Interviewer: What is the target, and where does the binder sit on it?

Designer: The target is an M48 family metallopeptidase from Aliarcobacter, or possibly one domain of it. The site is mostly helical, with a few loops, and mixes aromatic and aliphatic side chains with lysines and glutamates.

Interviewer: This is the target sequence: MVKLKDLDKFYKEEIQKIIPSLVEKYSNLMQLYPTKISYRKNRRTWGSCNFKNELNFNILLAKYPIFIIEYIVIHELAHIKHKNHSKDFYFLVEKFSPNYKKIEKFFKTLL

The starting binder is an antibody Fv: VH: QVQLVQSGAEVKKPGASVKVSCKAFGYTFIRYFIHWVRQAPGQGLEWVGWIHPINGLKNYAQKFQGRVTMTRDTSISTAYMELSRLRSDDTAVYYCARLDRRRNAFDIWGQGTMVTVSS VL: DIQMTQSPSSVSASVGDRVTIACRASESIVFYLNWYQQRPGKAPQLLIYAASNLHSGVPSRFSGSGSGTDFTLTINSLQPEDFATYYCQQVASPHWTFGGGTKLEIK

This is the structural model for those sequences.
């Protein structure tokens, strides 16, 4: 059995095992490189990319299947090139996550 | 050492329900999704759905929505799949499989449970 | 759902032969494809993940290639223990699907 405080530690440990390899993989595929990766628990967002191209990922992503986590990684990496949610941003996302619309719809059913 | 052990074969009549168990050994049960896959005699593999033991989150293939229920008991490292309103075309071997999330693949499979639905 | 089409449905070959099995997706799955081997009466076993990566303990005579919609599994220098049915599986969408299988028979 896992206690509530232990759940957040477990999620952080799991996401720290998963995210670095995904970022390395997709950074190389997309030719987009973050300057820093950090993790936090967040009730409003799953990830972010700031103007310094520092990525932050929500530890609660550890609850979900890998293809959701991969989509979030691709989404935040795409913000290195496009700082808004333009057509060009989604064109880039779709190139590396062609099913992103289905993935977003499915993710909402799990929330 | 790492394995999934399933409950024994079942013979059921149409309209009944079956509950198959899948007990995990040799690894931390709550760290891995458990998927269920079935195979009718002489046929291919068909994905049924998954459950994540840590939180009970689950997803079912559309074909089984409303008839399948996946549960787990983390105190005994066991996952369950229950299929209701059985029909003859539910006759199959039902497998549980562990998902290696980093590789996104089923790296450990249970031995399978034959469920036969006949009148 | 993403449909996975395997070809051929069966193939006979001799020990030592090179065998190629194809898997085609109805839409792009990038590289999100796995291959499994199922011997008669046994559960499937993982061979290849992410289109081309051999699972631990899988002999080097097995290889996978492809991306997008077209994928292949190749067995170089076929051995008697390779008699089995082979399944591809897409893992690119919320509803996972398997190919119909390819039964490999050794002459």
């Amino acid at each position: 059995m896992v206690k509530l405080k232990d759940l957040d530690k477990f999620y952080k440990e799991e996401i720290q095992k998963i995210i670095p390899s995904l970022v390395e993989k997709y950074s190389n595929l997309m030719q987009l490189y973050p300057t820093k990766i950090s993790y936090r628990k967040n009730r409003r967002t799953w990830g972010s990319c700031n103007f310094k191209n520092e990525l932050n990922f929500n530890i609660l992503l550890a609850k979900y299947p890998i293809f959701i986590i991969e989509y979030i990684v691709i989404h935040e990496l795409a913000h290195i090139k496009h700082k808004n949610h333009s057509k060009d941003f989604y064109f880039l996302v779709e190139k590396f996550s062609p099913n992103y619309k289905k993935i977003e719809k499915f993710f909402k059913t799990l929330l | 050492q790492v394995q999934l052990v399933q409950s024994g074969a079942e013979v059921k009549k149409p309209g009944a329900s079956v509950k198959v168990s899948c007990k995990a050994f040799g690894y931390t049960f709550i760290r891995y999704f458990i998927h269920w896959v079935r195979q009718a005699p002489g046929q291919g593999l068909e994905w049924v759905g998954w459950i994540h033991p840590i939180n009970g989150l689950k997803n079912y293939a559309q074909k089984f929505q409303g008839r399948v229920t996946m549960t787990r008991d983390t105190s005994i490292s066991t996952a369950y799949m229950e299929l209701s309103r059985l029909r003859s075309d539910d006759t199959a071997v039902y497998y549980c499989a562990r998902l290696d999330r980093r590789r996104n693949a089923f790296d450990i499979w249970g031995q399978g449970t034959m469920v036969t639905v006949s009148s | 759902d993403i449909q996975m089409t395997q070809s051929p449905s069966s193939v006979s070959a001799s020990v030592g032969d090179r065998v190629t099995i194809a898997c085609r997706a109805s839409e792009s799955i990038v590289f999100y494809l796995n291959w499994y081997q199922q011997r008669p009466g046994k559960a499937p076993q993982l061979l290849i993940y992410a289109a081309s990566n051999l699972h631990s303990g899988v002999p080097s005579r097995f290889s996978g290639s492809g991306s997008g919609t077209d994928f292949t599994l190749t067995i170089n220098s076929l051995q008697p223990e390779d008699f089995a049915t082979y399944y591809c599986q897409q893992v690119a969408s919320p509803h996972w699907t398997f190919g119909g299988g390819t039964k490999l028979e050794i002459k």

How should we read the steps?

Designer: All structures and binding effects here are computed, not measured. HC and LC mark the antibody's heavy and light chains, each numbered sequentially, and residues without either label belong to the target. Each step makes a mutation in the parent sequence, meaning the best design so far, and is compared with it.

Interviewer: Does HC F33Y weaken or strengthen binding to the target?

Designer: It is predicted to weaken it. HC F33, in CDR-H1, rests against Y64 and P65. Tyrosine adds only a hydroxyl, yet the variant cannot be placed reliably on the target. There may be no room or partner for that polar group, though there are no new contacts to confirm it. Phenylalanine stays.

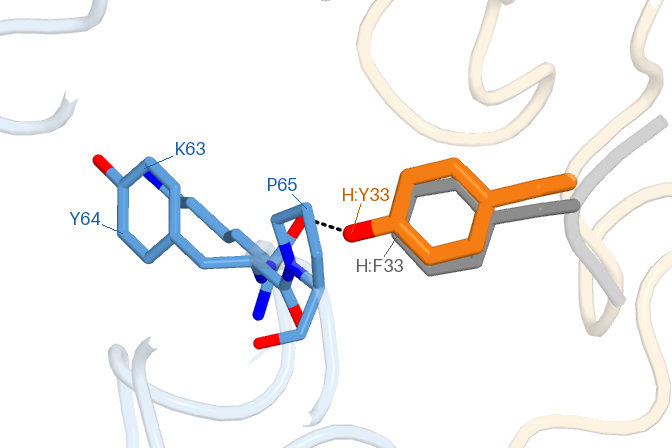
HC F33Y, with the old side chain in gray, the new one in orange, and target residues K63, Y64 and P65 in blue. In every panel, a dashed line is a polar contact in that particular model; the description keeps to bonds found in a majority of the models.

Interviewer: Does HC R101I strengthen or weaken the complex?

Designer: It weakens the modelled complex. This CDR-H3 arginine forms a salt bridge with E14, hydrogen bonds to the backbone of A62 and Y64, and lies against I66. With isoleucine, the binding geometry becomes uncertain. A short hydrocarbon side chain can make none of those polar interactions, which plausibly explains the loss, so arginine is kept.

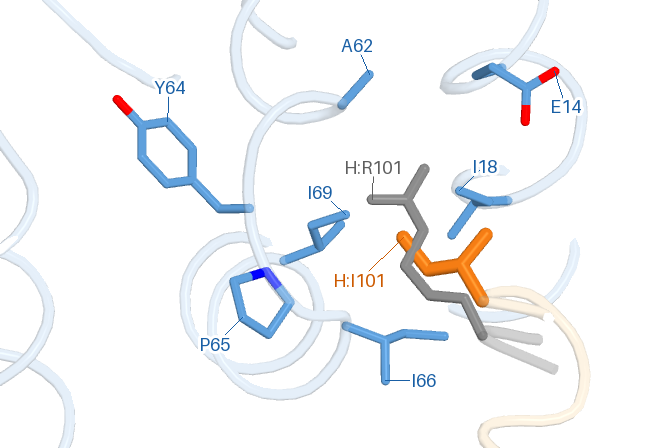
HC R101I with target residues including E14, A62, Y64 and I66.

Interviewer: How does HC N59P change affinity for the target?

Designer: It probably lowers it, according to the prediction. HC N59 in CDR-H2 contacts F106, while the proline variant yields no trustworthy arrangement. Proline restricts the backbone and lacks an amide hydrogen, so it might distort this stretch of the antibody. The mutation is dropped.

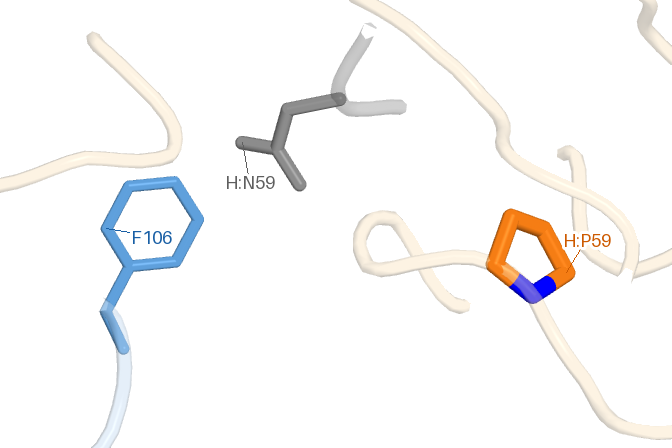
HC N59P, laid onto the parent's pose, with target residue F106.

Interviewer: True or false: HC L57D strengthens binding.

Designer: False; predicted binding gets weaker. HC L57, also in CDR-H2, sits against Y64 and L110, and it is unclear how the aspartate variant would dock. A charge is costly to pull out of water, and these largely nonpolar neighbours probably offer little in return. Leucine remains.

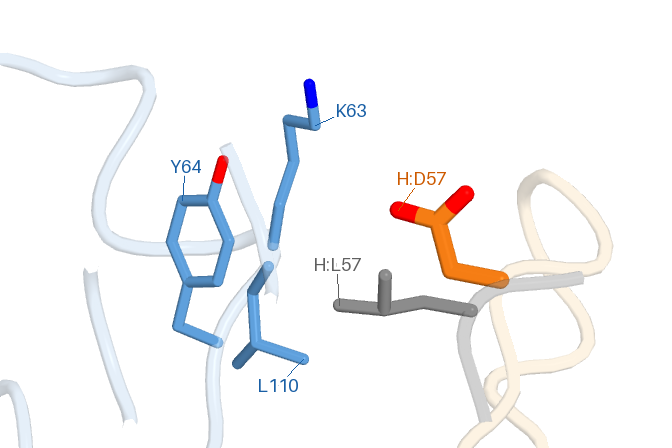
HC L57D with target residues K63, Y64 and L110.

Interviewer: If the HC H52F variant were made, would it lose grip on the target?

Designer: No, its grip is expected to tighten a great deal. The CDR-H2 histidine only grazes A62 and K63, whereas phenylalanine settles against F10 and K63. The larger, nonpolar ring seems to fill space that histidine leaves open. It suits an aromatic neighbour, and lysine too offers a hydrocarbon stem beneath its charged tip. HC H52F joins the parent sequence.

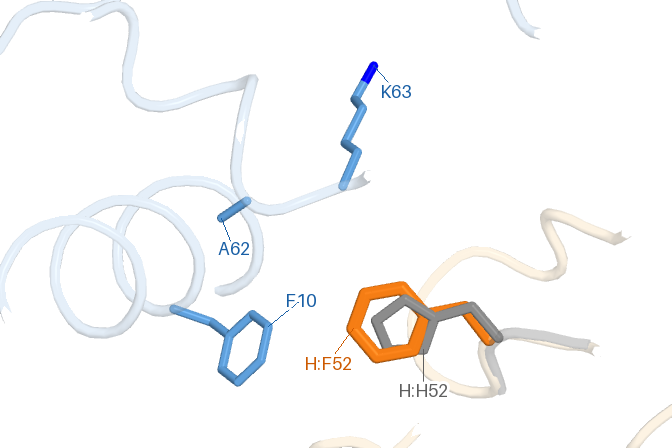
HC H52F with target residues F10, A62 and K63.

Interviewer: If HC L57Y were the only difference from that parent sequence, would binding remain the same?

Designer: No, computed binding falls sharply. Tyrosine keeps leucine's contact with Y64, and it touches and hydrogen bonds to K63, but it no longer meets L110. Those contacts do not explain so large a drop. Taken with the aspartate result, it suggests that this position prefers a nonpolar side chain of moderate size. A new hydrogen bond is no guarantee of a gain, and leucine stays.

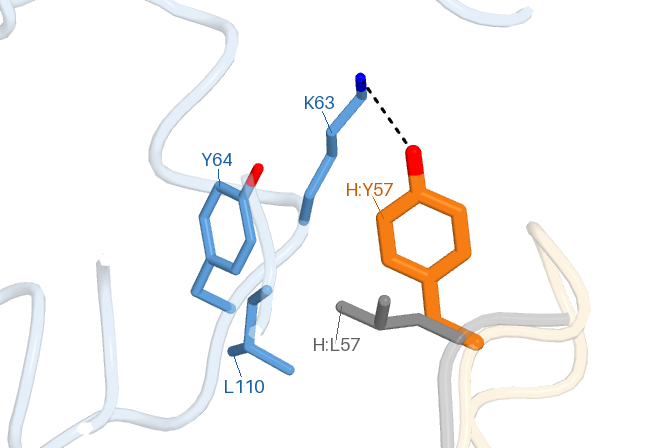
HC L57Y with target residues K63, Y64 and L110.

Interviewer: Does LC S93G weaken or strengthen binding?

Designer: It strengthens it in the prediction. Serine and glycine both merely brush F67 from CDR-L3, and LC V30 loses its contact with P98, so the contacts offer no clear reason. Glycine allows backbone angles that other residues disfavor, which might let the loop sit more comfortably. LC S93G is carried forward.

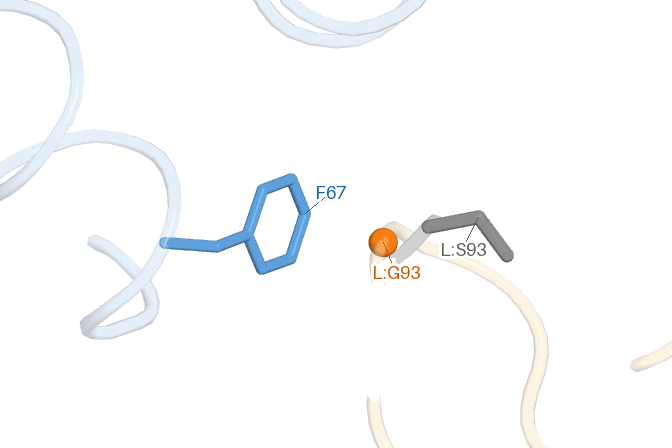
LC S93G with target residue F67.

Interviewer: Does LC Y32R strengthen or weaken the complex?

Designer: It strengthens the modelled complex. The CDR-L1 tyrosine hydrogen bonds to Y26 and E70 and leans on E70. Arginine keeps the bond to Y26, forms a salt bridge with E70 and adds a hydrogen bond to the backbone of F96. A positive group with several hydrogen bond donors seems a better match for this cluster of acceptors.

Elsewhere, HC W50 gains contact with F106, LC S28 with P98 and LC V30 with F96, while HC R101 loses touch with P65. Some of the benefit may come from that resettling. LC Y32R enters the parent sequence.

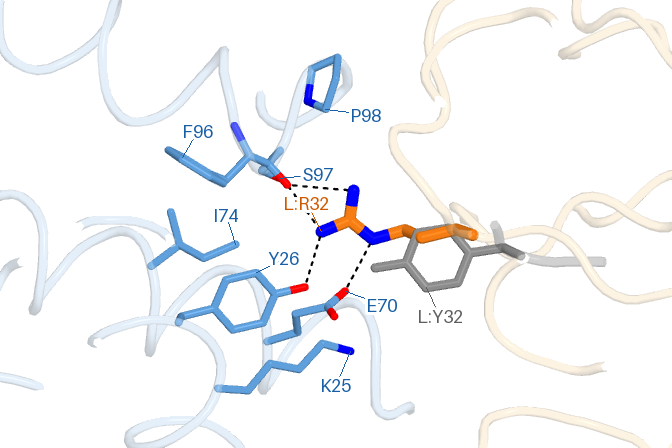
LC Y32R with target residues including Y26, E70, F96 and P98.

Interviewer: How does HC R31I change affinity?

Designer: Predicted affinity is about unchanged. HC R31, in CDR-H1, lies against F10 and forms a salt bridge with E14, but it is also near the positive K17. Isoleucine simply touches E14, and HC I54 gains contact with Y11. Losing an attraction and a repulsion together may roughly cancel out. The parent sequence keeps arginine.

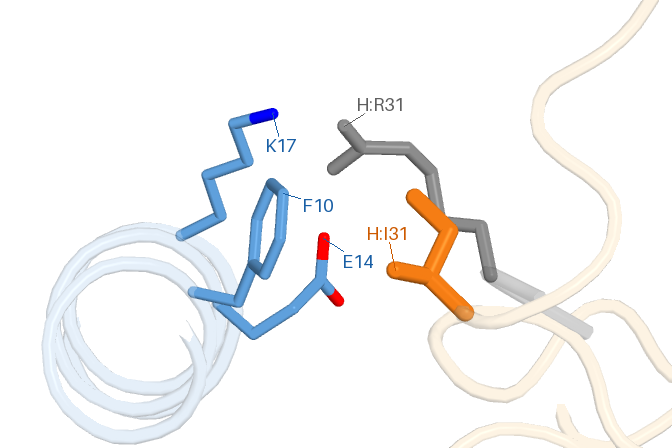
HC R31I with target residues F10, E14 and K17.

Interviewer: True or false: LC A92L strengthens binding.

Designer: False; computed binding is essentially unchanged. LC A92 in CDR-L3 hydrogen bonds to N99 through its own backbone. Leucine instead presses against P98 and N99, while LC S28 loses its contact with P98. This looks like an even trade, and alanine is retained.

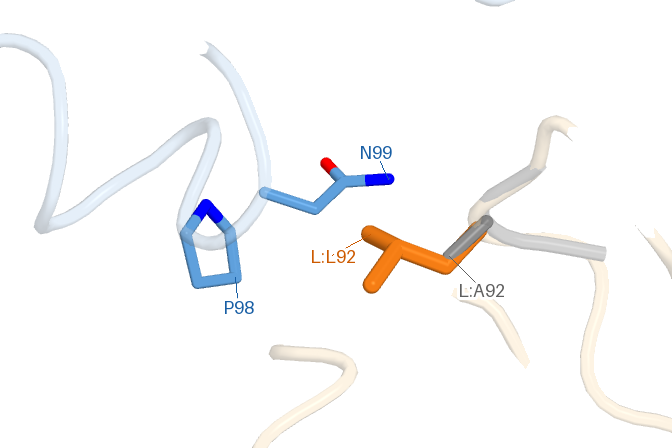
LC A92L with target residues P98 and N99.

Interviewer: If the HC I54L variant were made, would it lose grip?

Designer: No, its predicted grip stays about the same. Isoleucine at this CDR-H2 position contacts L7 and F10. Leucine keeps only F10, but HC I30 now meets F10 and HC L57 meets L110, a contact that comes and goes between models. The two isomers appear to spread similar hydrophobic contact in different ways. The mutation is not adopted.

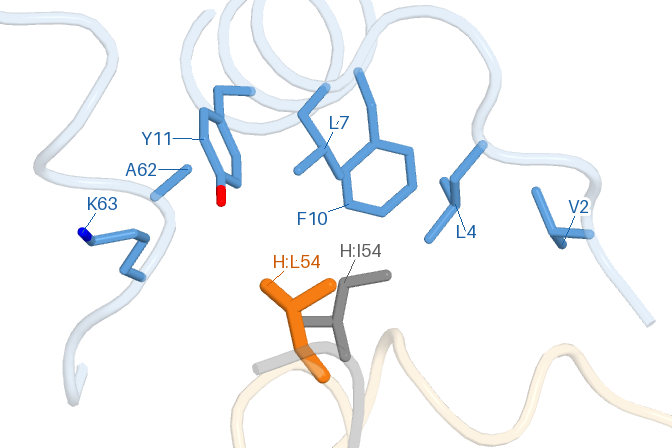
HC I54L with target residues including L7, F10 and Y11.

Interviewer: If HC I30F were the only difference from the parent sequence, would binding remain the same?

Designer: Yes, it is expected to remain much the same. In the current parent, this CDR-H1 isoleucine hardly reaches F10, while phenylalanine lies against both V2 and F10. The contacts do not reveal why the added surface brings no benefit. Isoleucine stays.

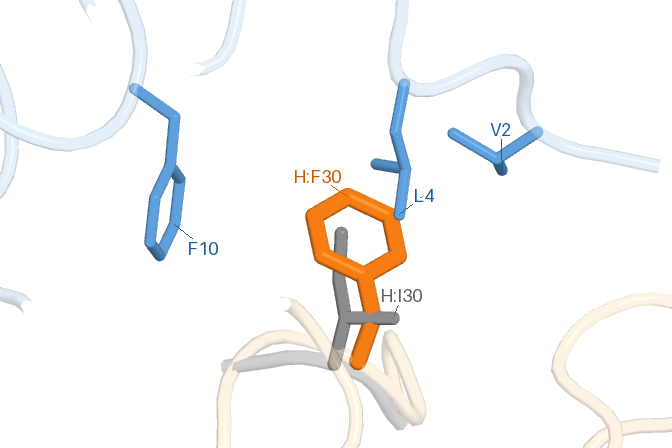
HC I30F with target residues V2, L4 and F10.

Interviewer: Does LC S28N weaken or strengthen binding?

Designer: Neither; modelled binding is steady. Both residues rest against P98 from CDR-L1. One small polar side chain apparently serves as well as the other, and serine is kept.

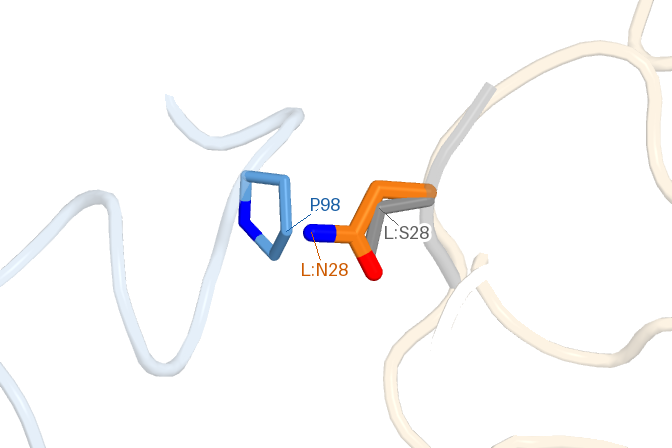
LC S28N with target residue P98.

Interviewer: Does LC R32D strengthen or weaken the complex?

Designer: It is predicted to weaken it. Arginine's links to Y26, E70 and the F96 backbone disappear, and aspartate finds no lasting contact. The contacts that arrive with arginine at HC W50, LC S28 and LC V30 go too, and a new salt bridge from HC R31 to E13 does not compensate. Aspartate is probably too short to reach the partners that tyrosine and arginine reach, and its charge would oppose that of E70. Arginine remains.

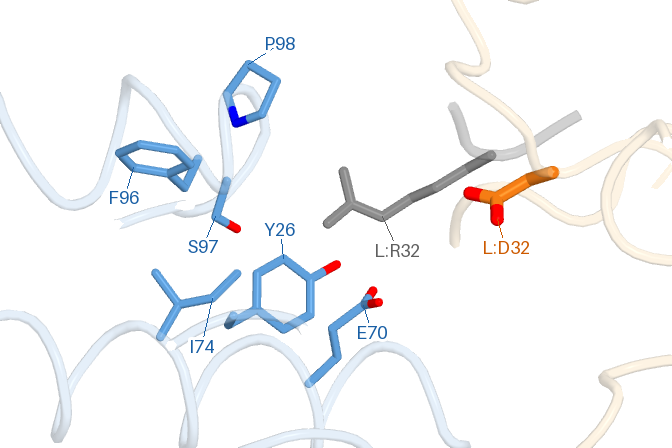
LC R32D with target residues including Y26, E70 and F96.

Interviewer: How does HC I54F change affinity?

Designer: It probably leaves it unchanged, going by the prediction. Phenylalanine keeps isoleucine's contacts with L7 and F10 and adds Y11, while HC L57 picks up L110 and HC R101 picks up I18. Since isoleucine, leucine and phenylalanine all fare alike, the position seems tolerant of different hydrophobic shapes. The parent sequence stands.

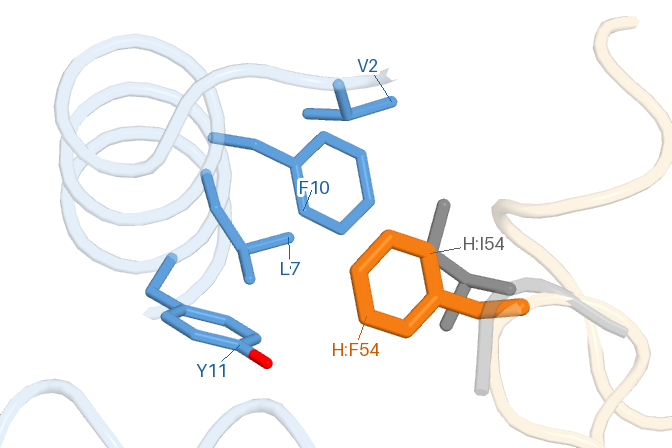
HC I54F with target residues V2, L7, F10 and Y11.

Interviewer: Which design comes out best overall?

Designer: The one carrying HC H52F, LC S93G and LC Y32R. It is predicted to bind far better than the starting antibody, and its interface is modelled with confidence. Its sequence is: VH: QVQLVQSGAEVKKPGASVKVSCKAFGYTFIRYFIHWVRQAPGQGLEWVGWIFPINGLKNYAQKFQGRVTMTRDTSISTAYMELSRLRSDDTAVYYCARLDRRRNAFDIWGQGTMVTVSS VL: DIQMTQSPSSVSASVGDRVTIACRASESIVFRLNWYQQRPGKAPQLLIYAASNLHSGVPSRFSGSGSGTDFTLTINSLQPEDFATYYCQQVAGPHWTFGGGTKLEIK

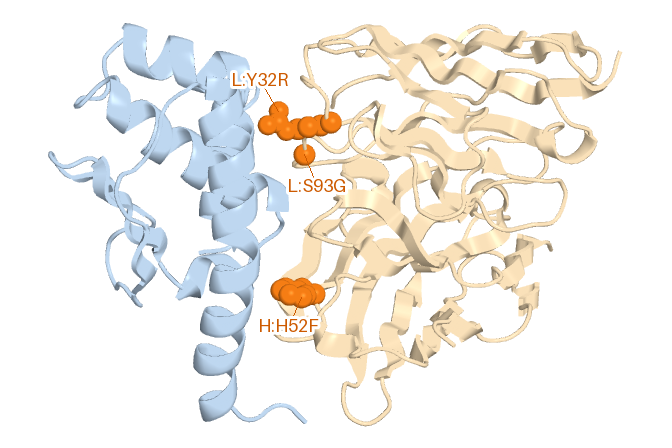
The whole final complex, with the target in pale blue, the binder in pale orange, and HC H52F, LC S93G and LC Y32R marked by orange spheres.

Interviewer: So what does this target want from a binder?

Designer: On the heavy chain, the predictions favor nonpolar side chains around F10 and the stretch from K63 to P65. That means phenylalanine at HC 52, which gives the largest gain, phenylalanine at HC 33 and leucine at HC 57. Beside them, they favor arginine at HC 101, which hydrogen bonds to the target backbone. On the light chain, they favor arginine at LC 32, facing Y26, E70 and the F96 backbone, and glycine at LC 93, for less certain reasons.

HC 30, HC 31, HC 54, LC 28 and LC 92 tolerate the replacements tried, but even added contact there brings no predicted gain. The predictions argue against aspartate at HC 57 or LC 32, tyrosine at HC 33 and especially at HC 57, proline in place of HC N59, and isoleucine in place of HC R101.